# A nanobody against an anti-sigma factor antagonist

A loop tyrosine marks this site, beside helices bearing leucines, isoleucines and valines. The target is an anti-sigma factor antagonist, or possibly one domain of it, from Sphingobacteriales bacterium UPWRP_1. All structures and binding outcomes here are computed, not measured.

Target: MEIYQSKMSDGILILSIAGDLDAGSSIEMDRVISEALKNKHYRIFIDCKMLNYISSAGLGVFISHKENVEEKDGSFVFYHMNEKVYNVFELLGLHNIFSIVSNEHDARKLMPYEKN

Starting nanobody: QVQLVESGGGLVQAGGSLRLSCAVSGRISSDFLVGWFRQAPGKEREFVATILWSSGGTLYADSVKGRFTISRDTAKNMVFLQMNSLKIEDTALYYCAVIELFPSPSRSEIVAEVYWGQGTQVTVSS

This is the structural model for those sequences.
């Protein structure tokens, strides 16, 4: 797995990821998210356009931070998820738990509080 | 081959508690989750709770959050569902499941495989 783009846009941290989010690469993802939360970035978009696979450890990164992010009025929003990765979320019912949308424009519509 | 045996179901009054157990046996890859699902008569099977085997992280359906607790005993290969404050709408056949995840393999297009137990009936009466 590679985070090939990380940017701030309108108070939103956008992470573009590629490859397989497996046990090894999940350590890096967890570090990036933990640092973002330390810096008070609680509105996080995950661009899954180049994401091929997600492991239980990869899911665990998002699950472990979900409550803390939401307590700070933030959220994770995933978009561009391919059918294989989406099927993993769907089998686990996570499509009802996490916000998964088609593209960044739809993701921005889910953010009710935009900071100037 | 993964095998799952649920137990602990039964008849319980509304407001009561029940603890389900799932014994997991057989060969499992290093990447899997264990979850509880339920199916009421005439309805589709629905997600209840999952636990990440390696980390112990948990996730719940909104309908059971705060009332149900999933846990595991890795030494005994057991998964549990503690169900408190039971409601009539919790009546269902409860399934334990192992969800085995595969990296995008060159020879297979299977992303995930699910192994189901036989189910254990939970009936909540008024």
């Amino acid at each position: 797995m590679e985070i090939y783009q990380s940017k701030m846009s309108d108070g939103i941290l956008i992470l573009s990821i590629a490859g397989d989010l497996d046990a090894g690469s999940s350590i890096e993802m967890d570090r990036v998210i933990s640092e973002a939360l330390k810096n008070k970035h609680y509105r996080i978009f995950i661009d899954c356009k180049m994401l091929n696979y997600i492991s239980s450890a990869g899911l665990g990164v998002f699950i472990s931070h979900k409550e803390n992010v939401e307590e700070k009025d933030g959220s994770f929003v995933f978009y561009h998820m391919n059918e294989k990765v989406y099927n993993v979320f769907e089998l686990l019912g996570l499509h009802n738990i996490f916000s998964i949308v088609s593209n960044e424009h739809d993701a921005r519509k889910l953010m009710p509080y935009e900071k100037n | 081959q993964v095998q799952l045996v649920e137990s602990g179901g039964g008849l319980v009054q509304a407001g009561g508690s029940l603890r389900l157990s799932c014994a997991v046996s057989g060969r499992i890859s290093s990447d899997f989750l264990v979850g509880w699902f339920r199916q009421a008569p005439g309805k589709e099977r629905e997600f209840v709770a999952t636990i990440l085997w390696s980390s112990g992280g948990t996730l719940y359906a909104d309908s059971v959050k705060g009332r149900f607790t999933i846990s595991r005993d890795t030494a005994k290969n057991m998964v549990f569902l503690q169900m408190n404050s039971l409601k009539i709408e919790d009546t269902a056949l409860y399934y334990c499941a192992v969800i085995e995840l595969f990296p995008s393999p060159s020879r297979s297009e299977i992303v995930a495989e699910v192994y189901w137990g036989q189910g254990t009936q939970v009936t909540v009466s008024s």

Numbering is sequential along each chain, not an antibody scheme. Mutations are always in the binder, and each mutant is compared with the template, the best design so far.

## The tyrosine loop and its neighbors

Q: What does F32->I/P103->K/I110->L do?

A: The modelled interface improves, making this the template. In CDR3, K103 keeps proline's contact with target Y53 and adds a salt bridge to target D20. L110 packs against target Y53, K84, V85 and V88, where isoleucine had no lasting contact. CDR1 position 32 only grazes the target either way. Both CDR3 mutations plausibly contribute.

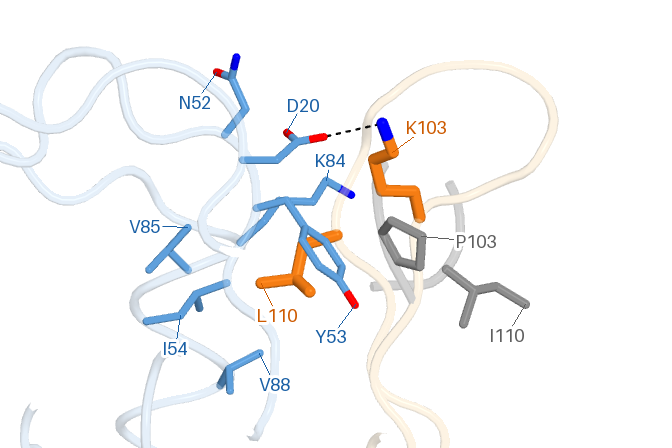
I110->L and P103->K near target D20, Y53 and V88, with the old binder overlaid on the new pose: old side chains gray, new orange, target blue. Here and below, any dashes link polar atoms that lie close in one sampled model; the discussion ignores those that don't recur across predictions.

Q: How does K103->W/E109->W fare in CDR3?

A: It ranks far lower, with no reliable pose. Tryptophan cannot replace lysine's salt bridge to target D20, and E109, which brushed target K84, also trades charge for bulk. Either could be responsible.

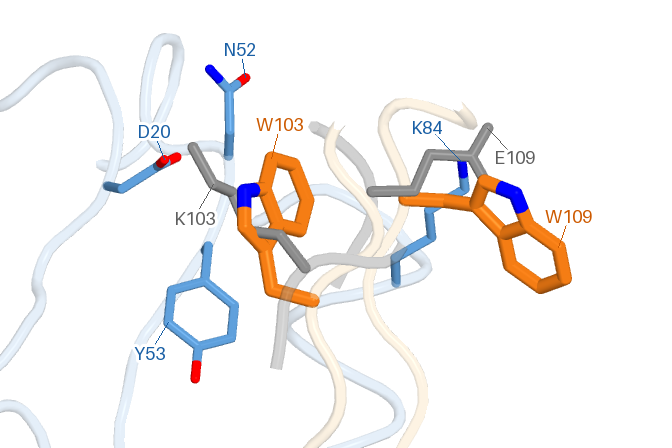
K103->W and E109->W near target D20, Y53 and K84.

Q: What about D31->F/E109->Q?

A: It is predicted to be very harmful, leaving the pose uncertain. In CDR1, D31 hydrogen-bonds to target Y53 and to the side chain and backbone of target S56, which a phenyl ring cannot do. Removing the charge at binder 109 may also matter.

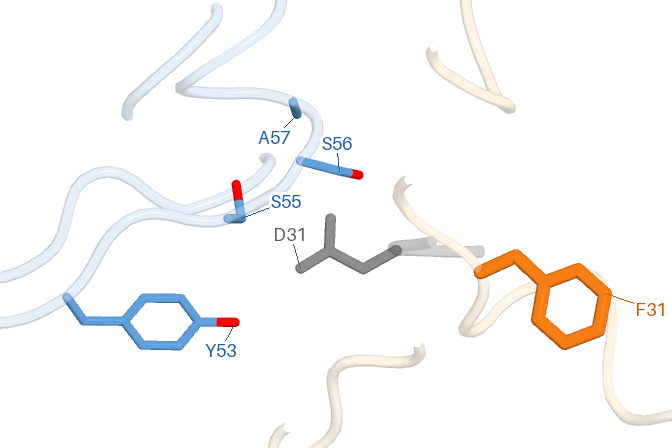
D31->F overlaid on the earlier pose, beside target Y53, S55 and S56.

## The helical face

Q: What follows from I32->D/A112->P?

A: The mutant underperforms badly in silico and finds no dependable pose. Binder I32 only skimmed target S56, and CDR3's A112 skimmed target V88 and L91, so lost contacts explain little. The new charge or proline may disturb the binder's loops.

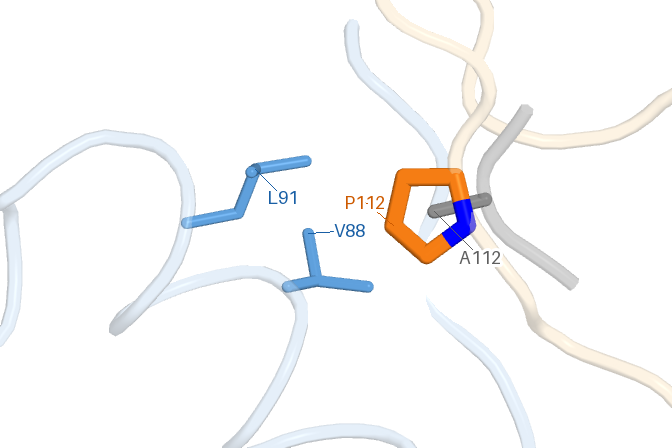
A112->P near target V88 and L91.

Q: What is the effect of G57->I/S108->G?

A: It ranks higher and becomes the template. In CDR2, I57 reaches target G60 and I63, where binder glycine made no steady contact. A target glycine leaves room on a helix that a hydrophobic side chain can cover, a likely source of the gain. CDR3 position 108 makes no steady contact either way, though it could affect loop shape.

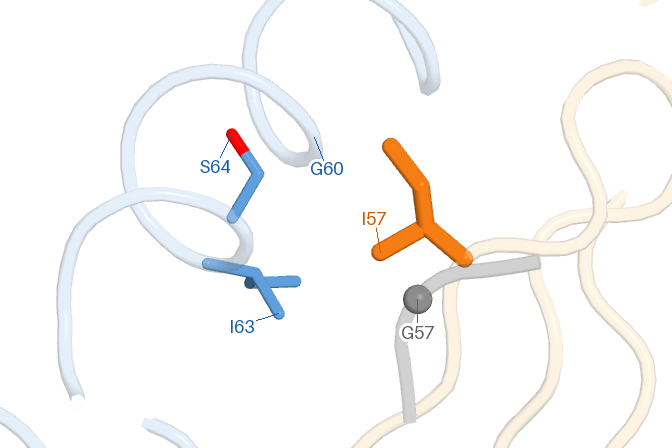
G57->I beside target G60, I63 and S64.

Q: How does D31->P/S54->Q/L101->Y compare?

A: It is predicted to destabilize the complex severely, and no trustworthy pose emerges. Proline cannot make D31's side-chain hydrogen bonds. Tyrosine may be too large where CDR3's L101 lay against target S55 and V88. CDR2's S54 had only grazed target S56.

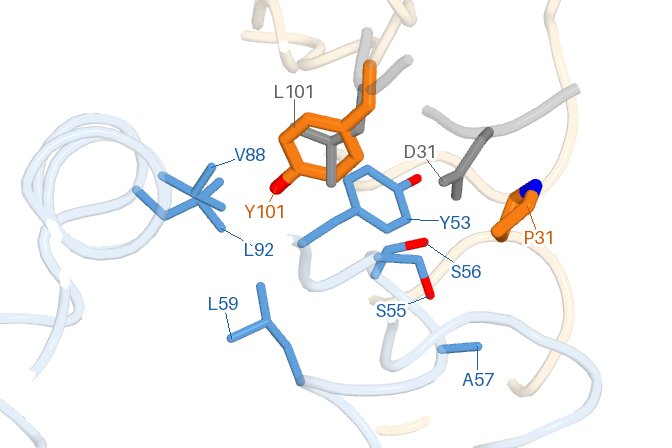
L101->Y and D31->P near target Y53, S55, S56 and V88.

Q: And L52->M/T58->I/L101->P?

A: The modelled interface deteriorates sharply. In CDR2, M52 extends leucine's contact with target S56 to G60 and I63, while position 58 still just brushes I63. But P101 retains only target S55, losing V88, and framework F47 leaves target G93. Those losses, or proline's backbone constraint, may outweigh methionine's reach.

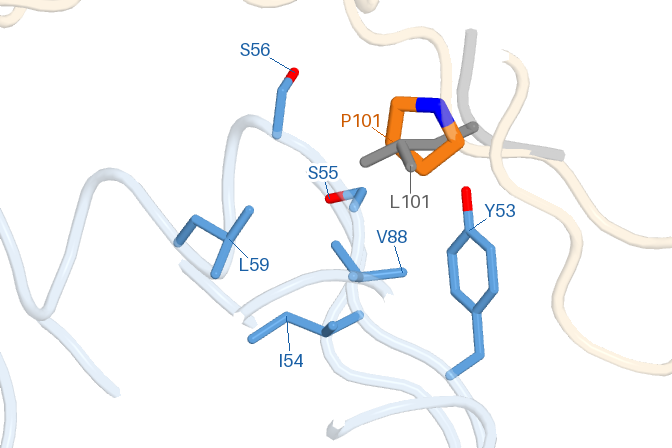
L101->P near target S55 and V88.

Q: What happens with D31->P/L59->G/F102->Y?

A: It ranks much lower, without a credible pose. Glycine removes the CDR2 side chain that covered target I63, L94 and I97, and D31's hydrogen-bonding group is gone too. Either loss could suffice. CDR3's F102 had little contact with target Y53.

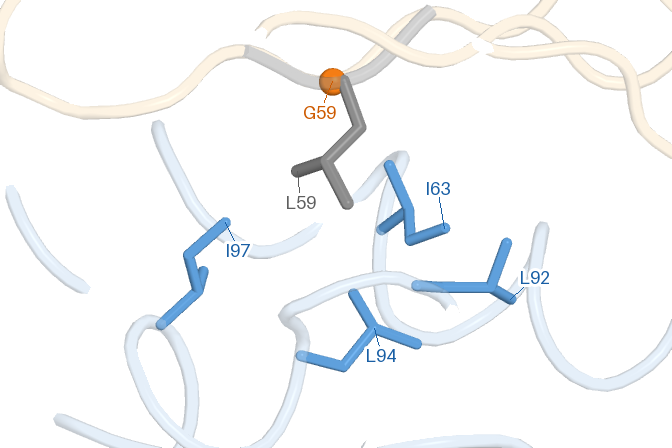
L59->G overlaid on the earlier pose, facing target I63, L94 and I97.

## Between the loop and the helices

Q: What does restoring two starting residues, K103->P/L110->I, do?

A: It is predicted to be strongly harmful. P103 still meets target Y53, but the D20 salt bridge disappears, and I110 loses leucine's packing on target Y53, K84, V85 and V88. Since binder I32 remains, this supports the CDR3 pair's importance without separating the two.

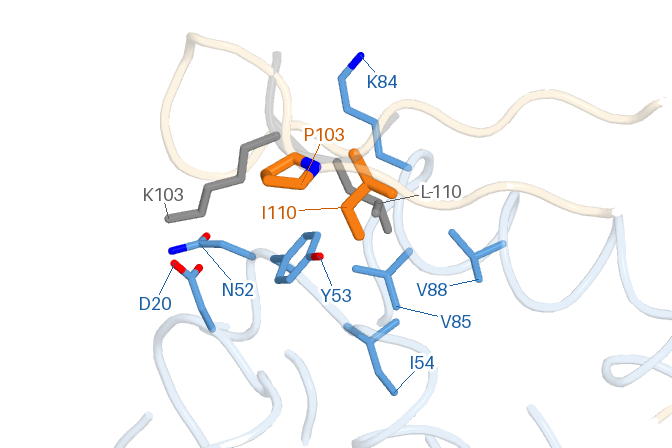
L110->I and K103->P near target D20, Y53, V85 and V88.

Q: Where does L52->Q/L101->Y/F102->E land?

A: Far lower in the ranking, with its placement unresolved. Tyrosine again replaces the leucine against target S55 and V88. Binder positions 52, by target S56, and 102, by target Y53, also turn polar, so the cause is ambiguous.

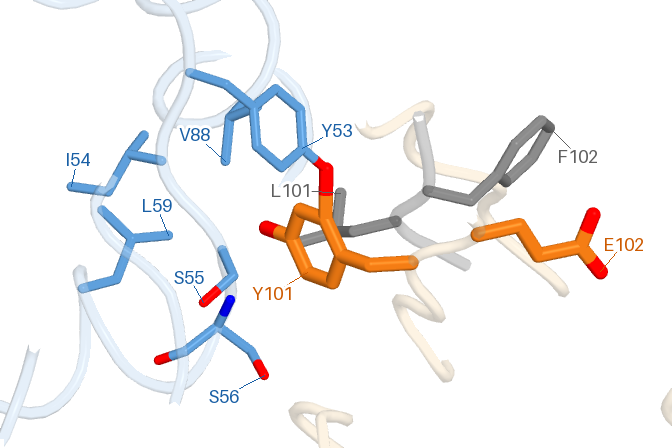
L101->Y and F102->E near target Y53, S55 and V88.

Q: What comes of I57->L/L101->K?

A: It underperforms heavily in silico, yielding no convincing pose. Lysine brings a charge to the spot beside hydrophobic target V88, which is probably costly. Leucine may also fit target G60 and I63 differently from isoleucine.

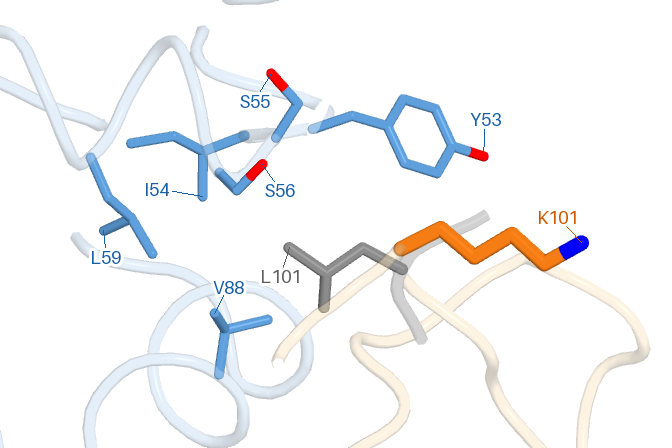
L101->K near target S55, L59 and V88.

## Around target S56 and L91

Q: What does L52->I do alone?

A: It outperforms the template in silico and replaces it. Both residues pack on target S56, so the contacts do not explain the gain. Isoleucine's branching near the backbone may steady CDR2.

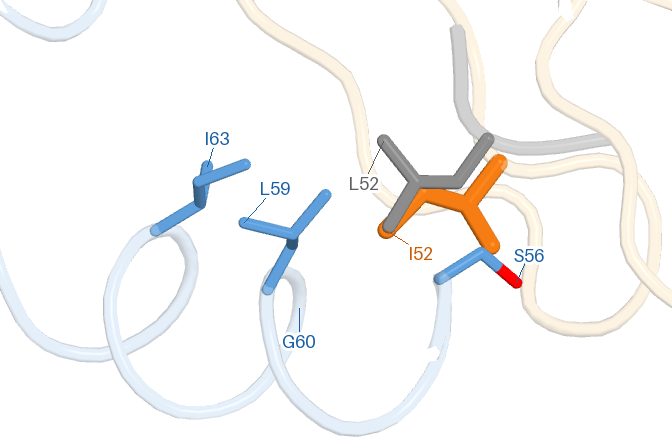
L52->I beside target S56, G60 and I63.

Q: How does D31->S/V114->I rank?

A: About level: it is predicted to be harmless, and the template stays. S31 keeps hydrogen bonds to target Y53 and the S56 backbone, though not the S56 side chain, suggesting that a small polar residue can serve without a charge. CDR3's I114 meets target L91 as valine did. Elsewhere, binder F37 gains target L91, while binder K65 loses its salt bridge to target E67.

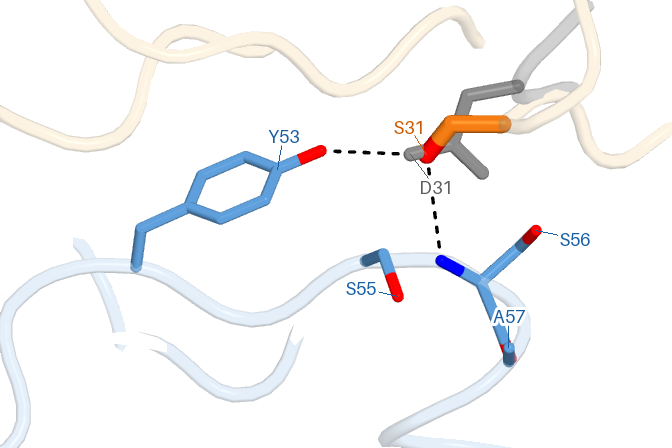
D31->S near target Y53, S55 and S56.

Q: What about S30->G/A112->K?

A: It is predicted to be helpful and is carried forward. K112 packs on target V88 and L91, which alanine hardly reached, probably using its hydrocarbon stem. CDR1 position 30 has no steady contact either way. Binder F37 and T50 gain target L91 and L92 respectively, while L33 loses L92, V114 loses L91 and D31 loses its Y53 hydrogen bond. Neither mutation can take sole credit.

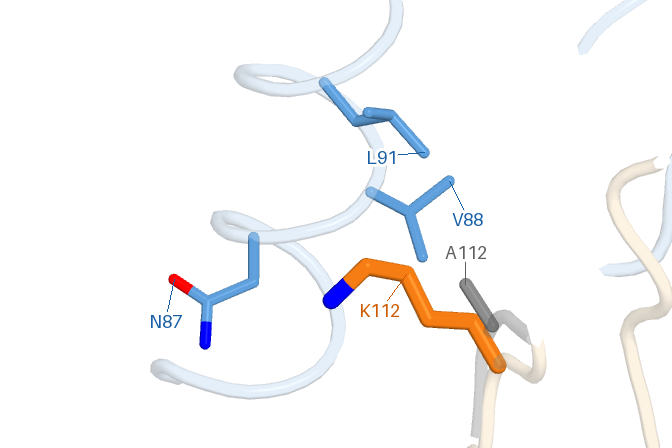
A112->K beside target N87, V88 and L91.

Q: How does T58->S/I99->N turn out?

A: The modelled interface deteriorates greatly. CDR3's I99 packed on target L91, whereas N99 lies against target L92, where a polar amide is probably a poor match. Binder F37 loses L91, and F47 and T50 lose L92, although L33 regains it. Position 58 still only brushes target I63.

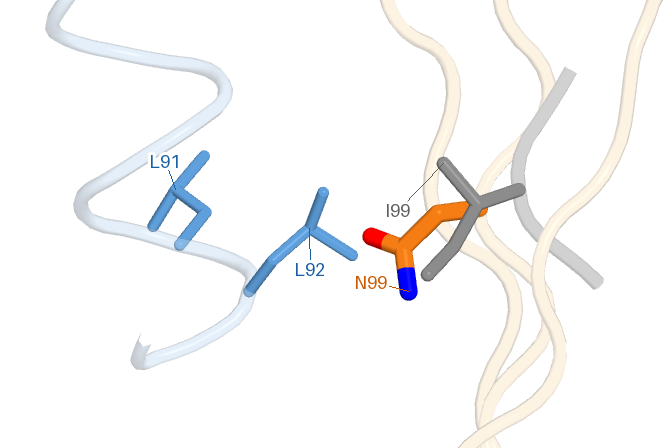
I99->N near target L91 and L92.

Q: What results from D31->E/L110->V?

A: It ranks far lower, and the pose cannot be trusted. Glutamate keeps the charge but may be too long for the hydrogen bonds to target S56. Valine, branched near the backbone like isoleucine, may miss leucine's fit against target Y53, K84, V85 and V88.

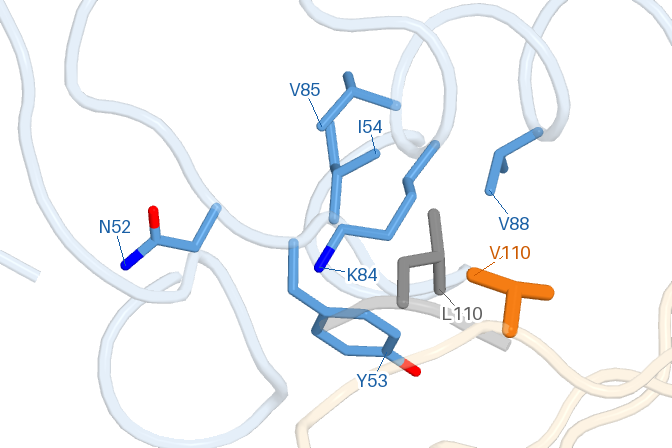
L110->V near target N52, Y53, V85 and V88.

## What this target wants

The best design carries S30->G/F32->I/L52->I/G57->I/P103->K/S108->G/I110->L/A112->K. It ranks far higher than the start, with a confidently predicted interface.

Final nanobody: QVQLVESGGGLVQAGGSLRLSCAVSGRISGDILVGWFRQAPGKEREFVATIIWSSGITLYADSVKGRFTISRDTAKNMVFLQMNSLKIEDTALYYCAVIELFKSPSRGELVKEVYWGQGTQVTVSS

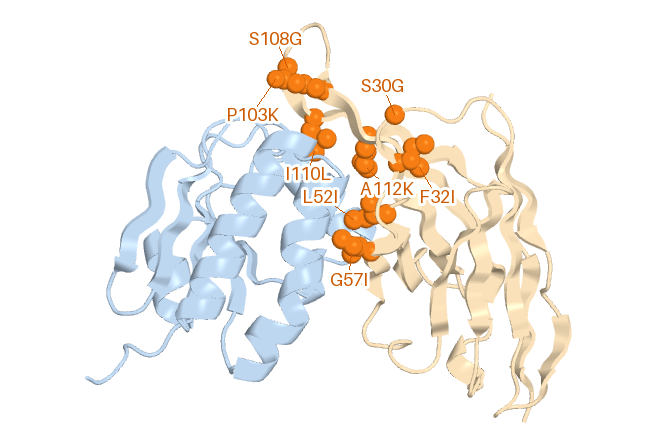
The final complex, target pale blue and binder pale orange, with side chains that differ from the start as orange spheres.

Around target Y53, the predictions favor leucine at binder 110, reaching V85 and V88, and lysine at 103, pairing with D20. Binder E109 pairs with target K84. Target S56 suits a short hydrogen-bonding residue at binder 31, aspartate or serine, with isoleucine at 52.

Along the helices they favor hydrocarbon cover: binder I57 over target G60 and I63, L59 over I63, L94 and I97, L101 against V88, and I99 and the K112 stem against L91. Framework F37 and F47 add packing on target L91 and L92.

The predictions argue against bulk, extra length or proline at binder 31, tyrosine, lysine or proline at 101, isoleucine or valine at 110, and losing the charges at 103 and 109 or the hydrophobic side chains at 59 and 99. These warnings come from combined mutations, so each is an inference.